Q: A phenylalanine on a helix marks this site on an antibiotic biosynthesis monooxygenase from Pseudomonadota. The binder is a nanobody, numbered sequentially along its chain.

Target: MTHLIAIAATARAKANRSEELGAAFMALVAPSRAEPGSIVYELHRSTQDADLWMVYEVWASQEAFDAHLATAHLQAFLGRAPELVEGDIDIQPFVPLTRAP

Starting nanobody: QVQLVESGGGLVQAGGSLRLSCAASGRTSSRKTVGWFRQAPGKEREIVGAILTISTKAYYADSVRGRVTISRDYAQNTVYLQMNSLKPEDTAVYYCAAARSLGLLEGLEPEDFDYWGQGTQVTVSS

Structure prediction before any mutation:
């Protein structure tokens, strides 16, 4: 029941929209870190490709992650994503094997 | 390429229950949102509910809220629609649909979905 969930979310910006995508991601950071069950929420930009962005997340439970998906701040981001992101956002869930609860 | 096949439709009396199945083939990365839609004769296709594959919670349209449950079985690539307390107005062809993108929890429309099943008929008699 109390299994941690890690998320690797990766997105590539549309042409000339990378700064906008980065700003949209940045707007998620503080509200997401304030959610119950948020343990890690860190935005990254690729050093090899300025259009590529990644968020690494750790949530205290599946329930916490489910609640995150329903928040106004994430829903607002998802509504903008089709304008900013080339193709689809890649989202991969993991079980952390070395992080203590 | 994703293929979706619905099953489990049929005739049921008002107040009864049915469970529909949507069996999927193709890559799971291509099915980030799965939705159930229905279309009654002479009406437009409308959403029944949807689930994000990375979540355990589903969205349900107001017309069916409290009467339906969407669940999934990752091992069999199957999404279920459990319908209870069925009414004659639930009579429709029910469609399973999948989208490659994460969808909004609200405001999902048929054009948001990339892949569609052939549909399965549900008939609720009074």
């Amino acid at each position: 029941m109390t299994h941690l969930i890690a998320i690797a979310a990766t997105a590539r910006a549309k042409a000339n929209r990378s700064e906008e995508l980065g700003a949209a991601f940045m707007a998620l950071v503080a509200p997401s870190r304030a959610e119950p069950g948020s343990i890690v929420y860190e935005l990254h930009r690729s050093t090899q490709d300025a259009d590529l962005w990644m968020v690494y997340e750790v949530w205290a439970s599946q329930e916490a992650f489910d609640a995150h998906l329903a928040t106004a701040h994430l829903q607002a981001f998802l509504g903008r994503a089709p304008e900013l992101v080339e193709g689809d956002i890649d989202i991969q869930p993991f079980v952390p094997l070395t992080r203590a609860p | 390429q994703v293929q979706l096949v619905e099953s489990g439709g049929g005739l049921v009396q008002a107040g009864g229950s049915l469970r529909l199945s949507c069996a999927a083939s193709g890559r799971t990365s291509s099915r980030k949102t799965v939705g159930w839609f229905r279309q009654a004769p002479g009406k437009e296709r409308e959403i029944v509910g949807a689930i994000l594959t990375i979540s355990t919670k589903a969205y349900y349209a107001d017309s069916v809220r409290g009467r339906v449950t969407i669940s999934r079985d990752y091992a069999q690539n199957t999404v279920y629609l459990q319908m209870n307390s069925l009414k004659p107005e639930d009579t429709a062809v029910y469609y399973c649909a999948a989208a490659r993108s994460l969808g909004l929890l609200e405001g999902l429309e048929p054009e948001d979905f990339d892949y569609w099943g052939q549909g399965t008929q549900v008939t609720v008699s009074s």

How do they meet?

A: The structures and outcomes here are all model predictions, so experiments might show something different. In the nanobody's CDR2 loop, I54 rests against target F65, L69 and I91, while its backbone hydrogen-bonds to Q62. Binder S55, T56 and K57 gather around target D66, and L102 in CDR3 meets target L78 and I91.

Q: What does I to V at position 54 do?

A: It underperforms in silico. Valine is one carbon shorter and may fill the patch at target F65, L69 and I91 less well, though no reliable binding arrangement emerges to confirm this.

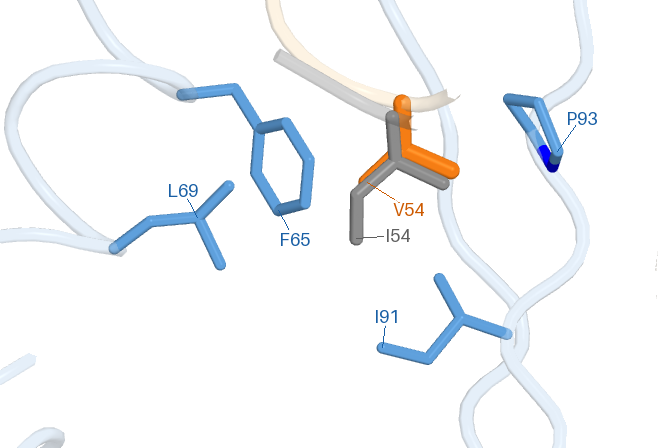
I to V at position 54, old side chain gray and new orange, with target F65, L69, I91 and P93 in blue. Here and below, any dashes link polar atoms that lie close in one sampled model; the text goes by what most predictions agree on, which may be fewer bonds.

Q: And T to H at position 56, with L to V at position 102?

A: The pair is predicted to be deleterious. Binder T56 hydrogen-bonds to target D66, which a bulkier histidine may not manage, and shortening L102 could loosen its hydrophobic contacts. The variant's placement is uncertain, and either edit could be responsible.

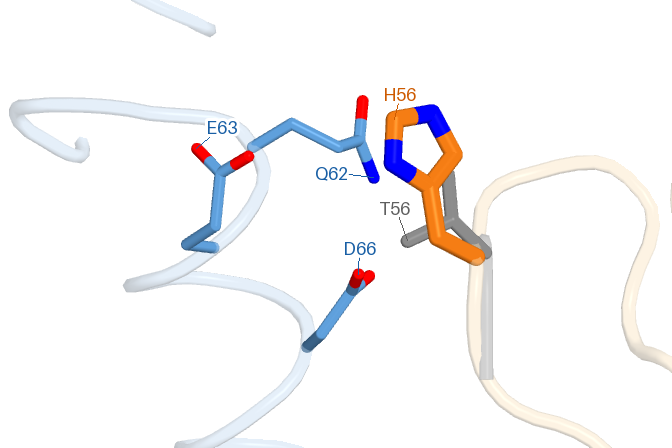
T to H at position 56, with target Q62, E63 and D66.

Q: How about I to M at position 54 and K to N at position 57?

A: The modelled interface deteriorates, so the starting design stays. Flexible methionine may fit the hydrophobic patch less snugly, and asparagine removes a positive charge beside target D66. Without a dependable structure, both explanations are tentative.

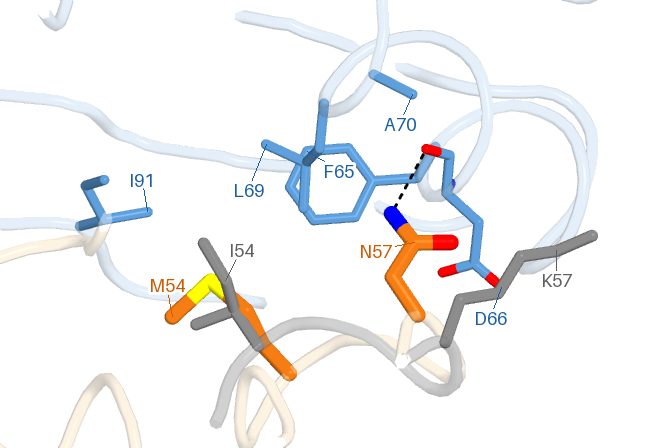
I to M at position 54 and K to N at position 57, with target F65, D66, L69 and I91.

Q: What comes of L to Y at position 52?

A: It outperforms the start in silico and becomes the best design so far. This CDR2 leucine only grazes target L69, whereas tyrosine lies against it and hydrogen-bonds to Q75. A ring tipped with a hydroxyl seems suited to that mixed surface. Binder I54 also gains contact with target P93, and binder L104 with G79.

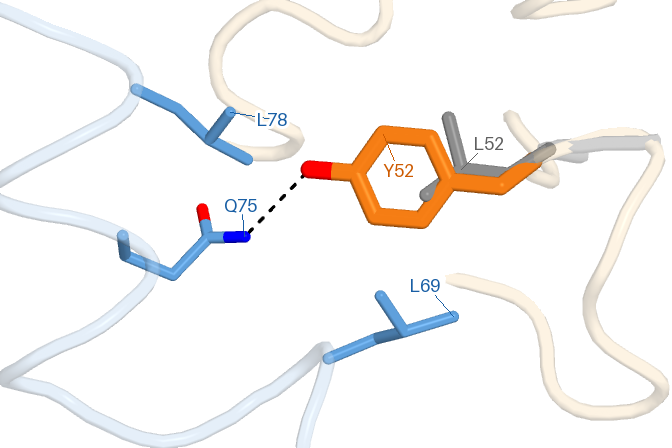
L to Y at position 52, with target L69, Q75 and L78.

Q: What about K to Y at position 32 plus S to H at position 55?

A: This round is predicted to be strongly deleterious. K32 in CDR1 only brushes target I89, but S55 hydrogen-bonds to target D66. Either new ring might crowd the interface, though the variant cannot be placed well enough to tell.

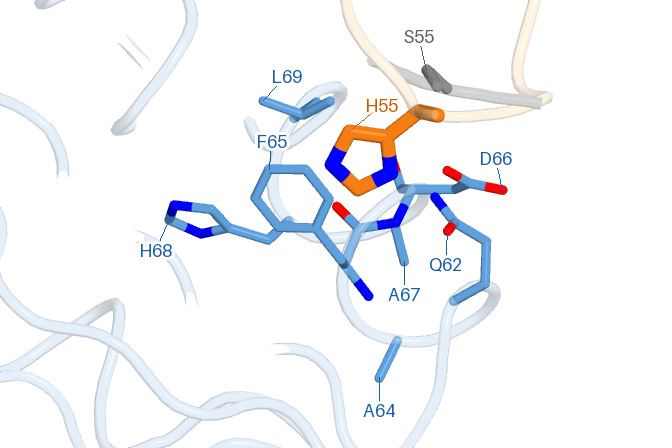
S to H at position 55, overlaid on the earlier design's pose, with target Q62, F65, D66 and L69.

Q: And A to P at position 58 with L to R at position 104?

A: The modelled interface improves, and both edits carry forward. Position 58 in CDR2 has no lasting target contact either way. In CDR3, arginine keeps leucine's contact with target G79 and trades Q75 for L78. Target D88 also gains a salt bridge from binder R100 and a hydrogen bond from S101. The loops may settle differently, but neither edit can be credited alone.

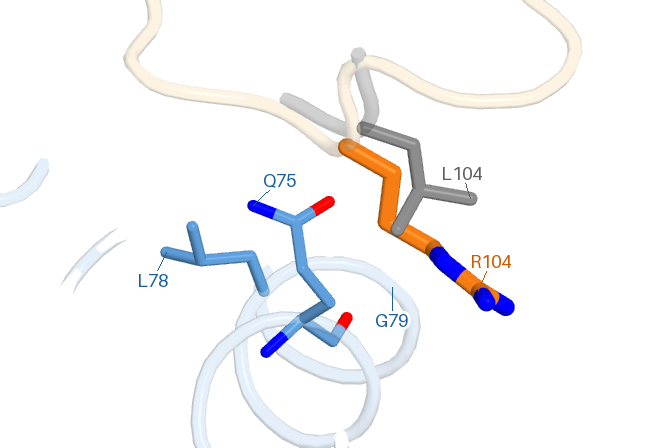
L to R at position 104, with target Q75, L78 and G79.

Q: How does G to L at position 103 fare?

A: It is predicted to be beneficial and joins the best design so far. Both residues merely skim target L78, so contacts do not explain the gain. Replacing flexible glycine might steady CDR3.

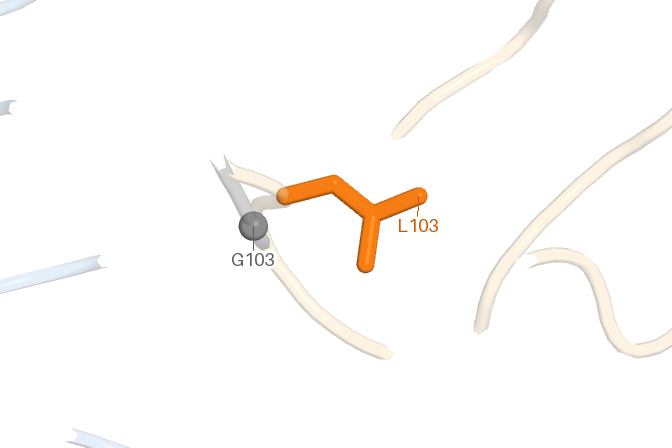
G to L at position 103, with no target residue near enough to draw.

Q: What follows from K to Q at position 32 and K to T at position 57?

A: Together they are predicted to be neutral and are not kept. Glutamine replaces lysine's glancing contacts with a hydrogen bond to the backbone of target I89. Threonine stays against target D66 and adds hydrogen bonds to it. Such bonds may only repay the cost of taking polar groups out of water.

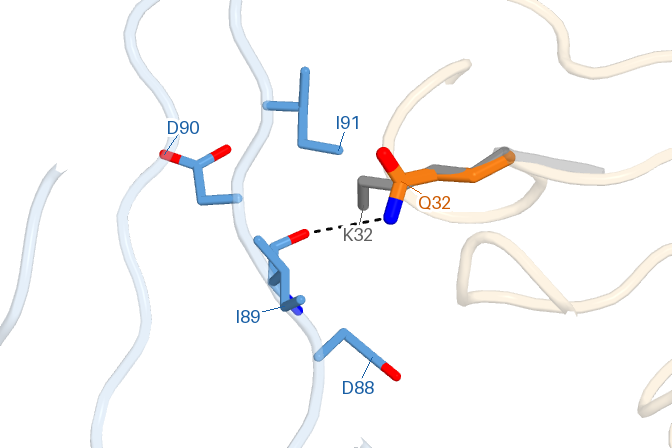
K to Q at position 32, with target D88, I89, D90 and I91.

Q: And K to Q at position 32 alone?

A: The modelled interface is about as good as before, and lysine stays. The bond to target I89 appears again, without evident benefit.

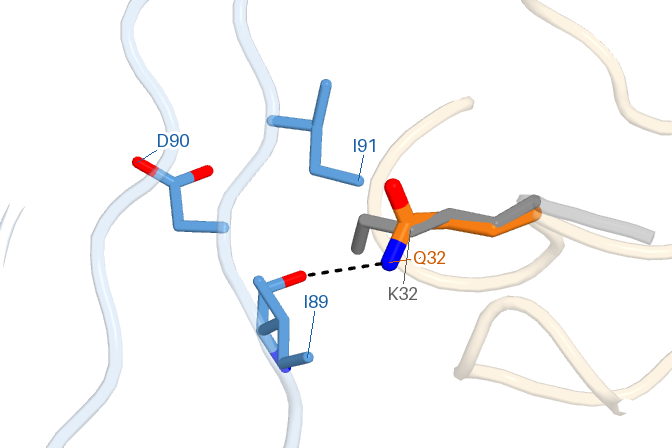
K to Q at position 32, with target I89, D90 and I91.

Q: What happens with Y to A at position 52?

A: It underperforms the best design so far by a wide margin in silico. Alanine hardly reaches target L69 and cannot bond to Q75. Binder I54 also loses target L69, and R104 loses target G79. New contacts from binder S101 and L105 do not compensate, suggesting that tyrosine helps seat both loops.

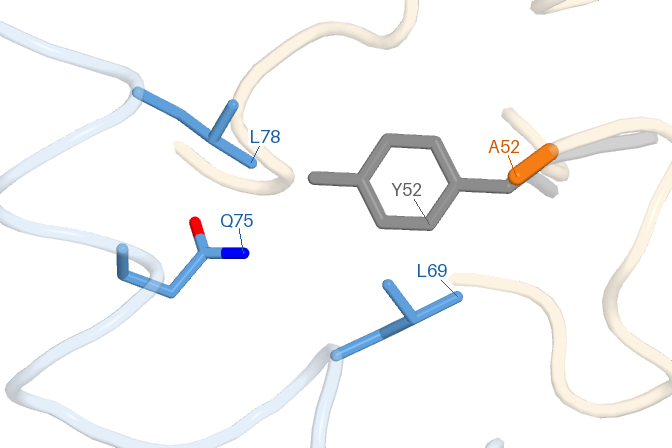
Y to A at position 52, with target L69, Q75 and L78.

Q: How about K to I at position 32 with R to D at position 104?

A: The modelled interface deteriorates sharply. Isoleucine gives up lysine's faint contacts, while aspartate still meets target L78 and G79, so contacts explain little. Losing two positive charges and adding a negative one may be unfavorable at a site containing D88 and D90, but the edits' effects cannot be separated.

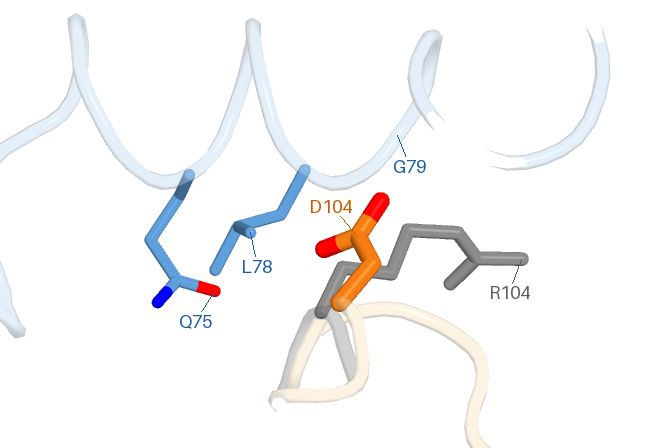
R to D at position 104, with target Q75, L78 and G79.

Q: What does K to T at position 57 do by itself?

A: It performs about the same in silico and is not adopted. Its extra hydrogen bonds to target D66 may simply offset the loss of lysine's attraction to that acid.

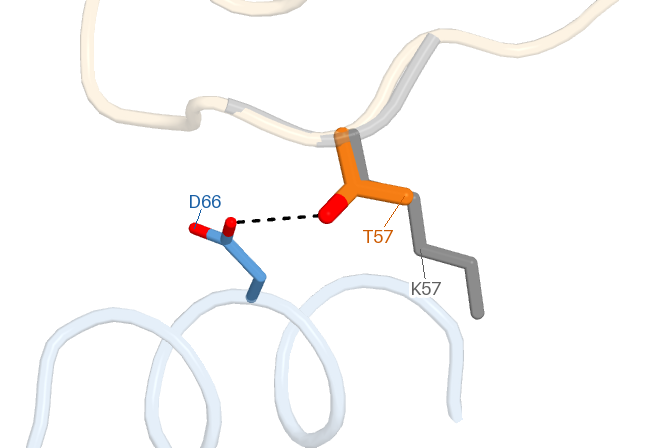
K to T at position 57, with target D66.

Q: And R to I at position 31, K to Q at position 32 and L to I at position 105?

A: The combination is predicted to be beneficial, and all three carry forward. Position 31 in CDR1 has no stable target contact before or after. Q32 bonds to the backbone of target I89, and I105 in CDR3 retains leucine's packing and backbone hydrogen bond with target Q75. Since Q32 alone is neutral, the gain presumably involves the other edits, though contacts do not show how.

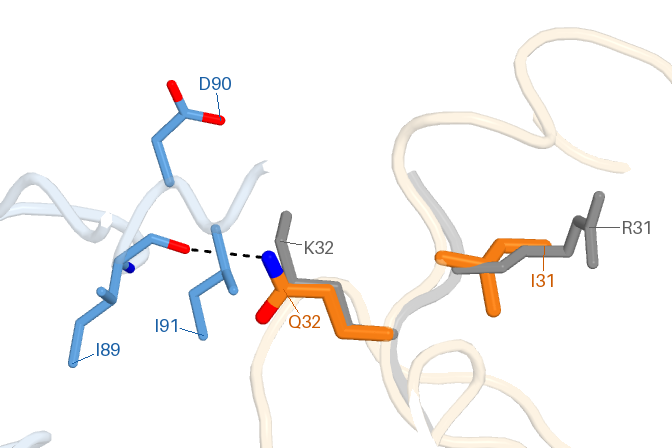
K to Q at position 32 and R to I at position 31, with target I89, D90 and I91.

Q: What is the effect of I to F at position 54?

A: It underperforms badly in silico. Phenylalanine keeps the contacts with target Q62, F65, L69 and I91, and binder Q32 even gains a bond to the I91 backbone. Contacts therefore miss the cause, which may be a poorer fit of the large, flat ring.

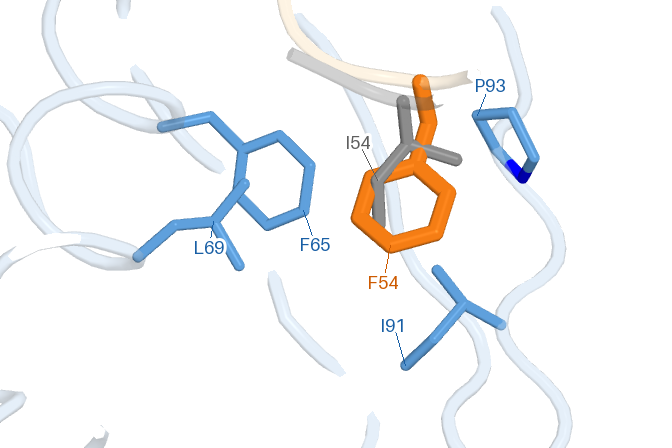
I to F at position 54, with target F65, L69, I91 and P93.

Q: What about Q to N at position 32, I to V at position 54 and S to A at position 101?

A: These are predicted to be highly deleterious, and no trustworthy arrangement emerges. Asparagine may fall short of target I89, alanine lacks the hydroxyl that bonds to target D88, and valine already underperforms alone in the starting design. Their separate shares are unknown.

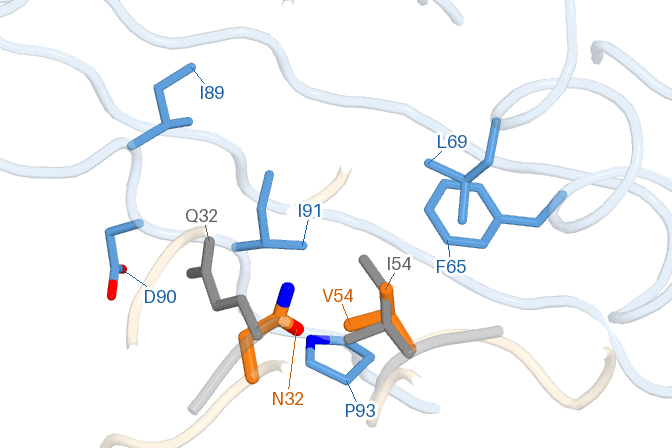
I to V at position 54 and Q to N at position 32, with target F65, L69, I89 and I91.

Q: And K to R at position 57 with R to L at position 104?

A: The modelled interface deteriorates, so neither is kept. R57 lies against target D66 as lysine does, while L104 keeps target G79 but shifts from L78 back to Q75. That fits a preference for arginine at 104, although no round isolates it.

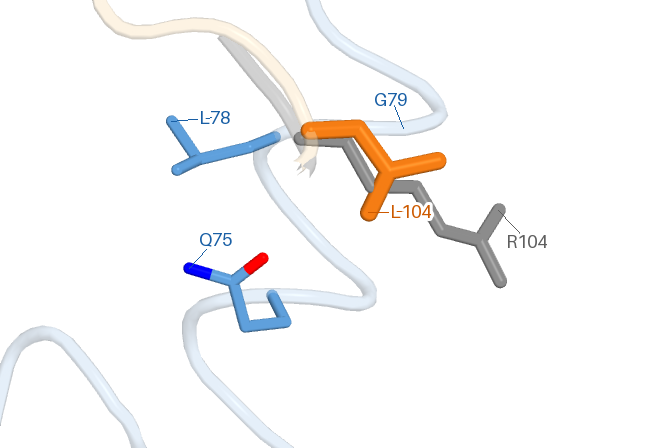
R to L at position 104, with target Q75, L78 and G79.

Q: Which design is best overall?

A: The one carrying I31, Q32, Y52, P58, L103, R104 and I105. It far outperforms the start in silico, with a confidently predicted interface.

Final nanobody: QVQLVESGGGLVQAGGSLRLSCAASGRTSSIQTVGWFRQAPGKEREIVGAIYTISTKPYYADSVRGRVTISRDYAQNTVYLQMNSLKPEDTAVYYCAAARSLLRIEGLEPEDFDYWGQGTQVTVSS

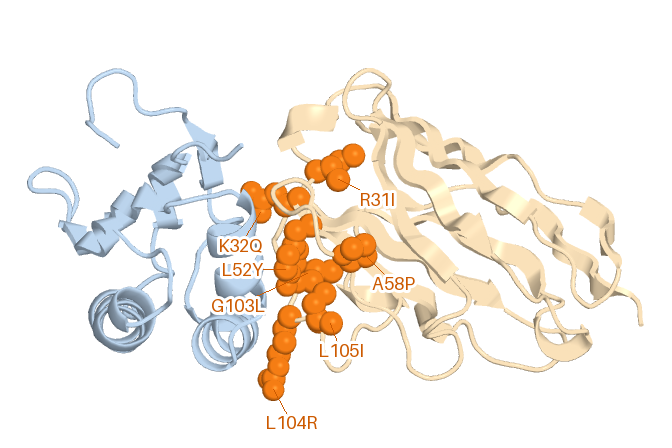
The final complex, target pale blue and binder pale orange, with side chains that differ from the start as orange spheres.

Q: What does this target want from a binder?

A: The predictions favor isoleucine at binder position 54, against target F65, L69 and I91, and tyrosine at 52, spanning target L69 and Q75. Small hydroxyl-bearing residues at 55 and 56 bond to target D66, with lysine or threonine acceptable at 57.

In CDR3, they favor leucine over glycine at 103. With less direct support, they favor L102 against target L78 and I91, S101 bonding to target D88, and R104 and I105 along the helix bearing target Q75 and G79.

They argue against valine or phenylalanine at 54, alanine at 52 and, more tentatively, histidine beside target D66 or an acid at 104. An added hydrogen bond alone, as at 32 or 57, does not ensure stronger predicted binding.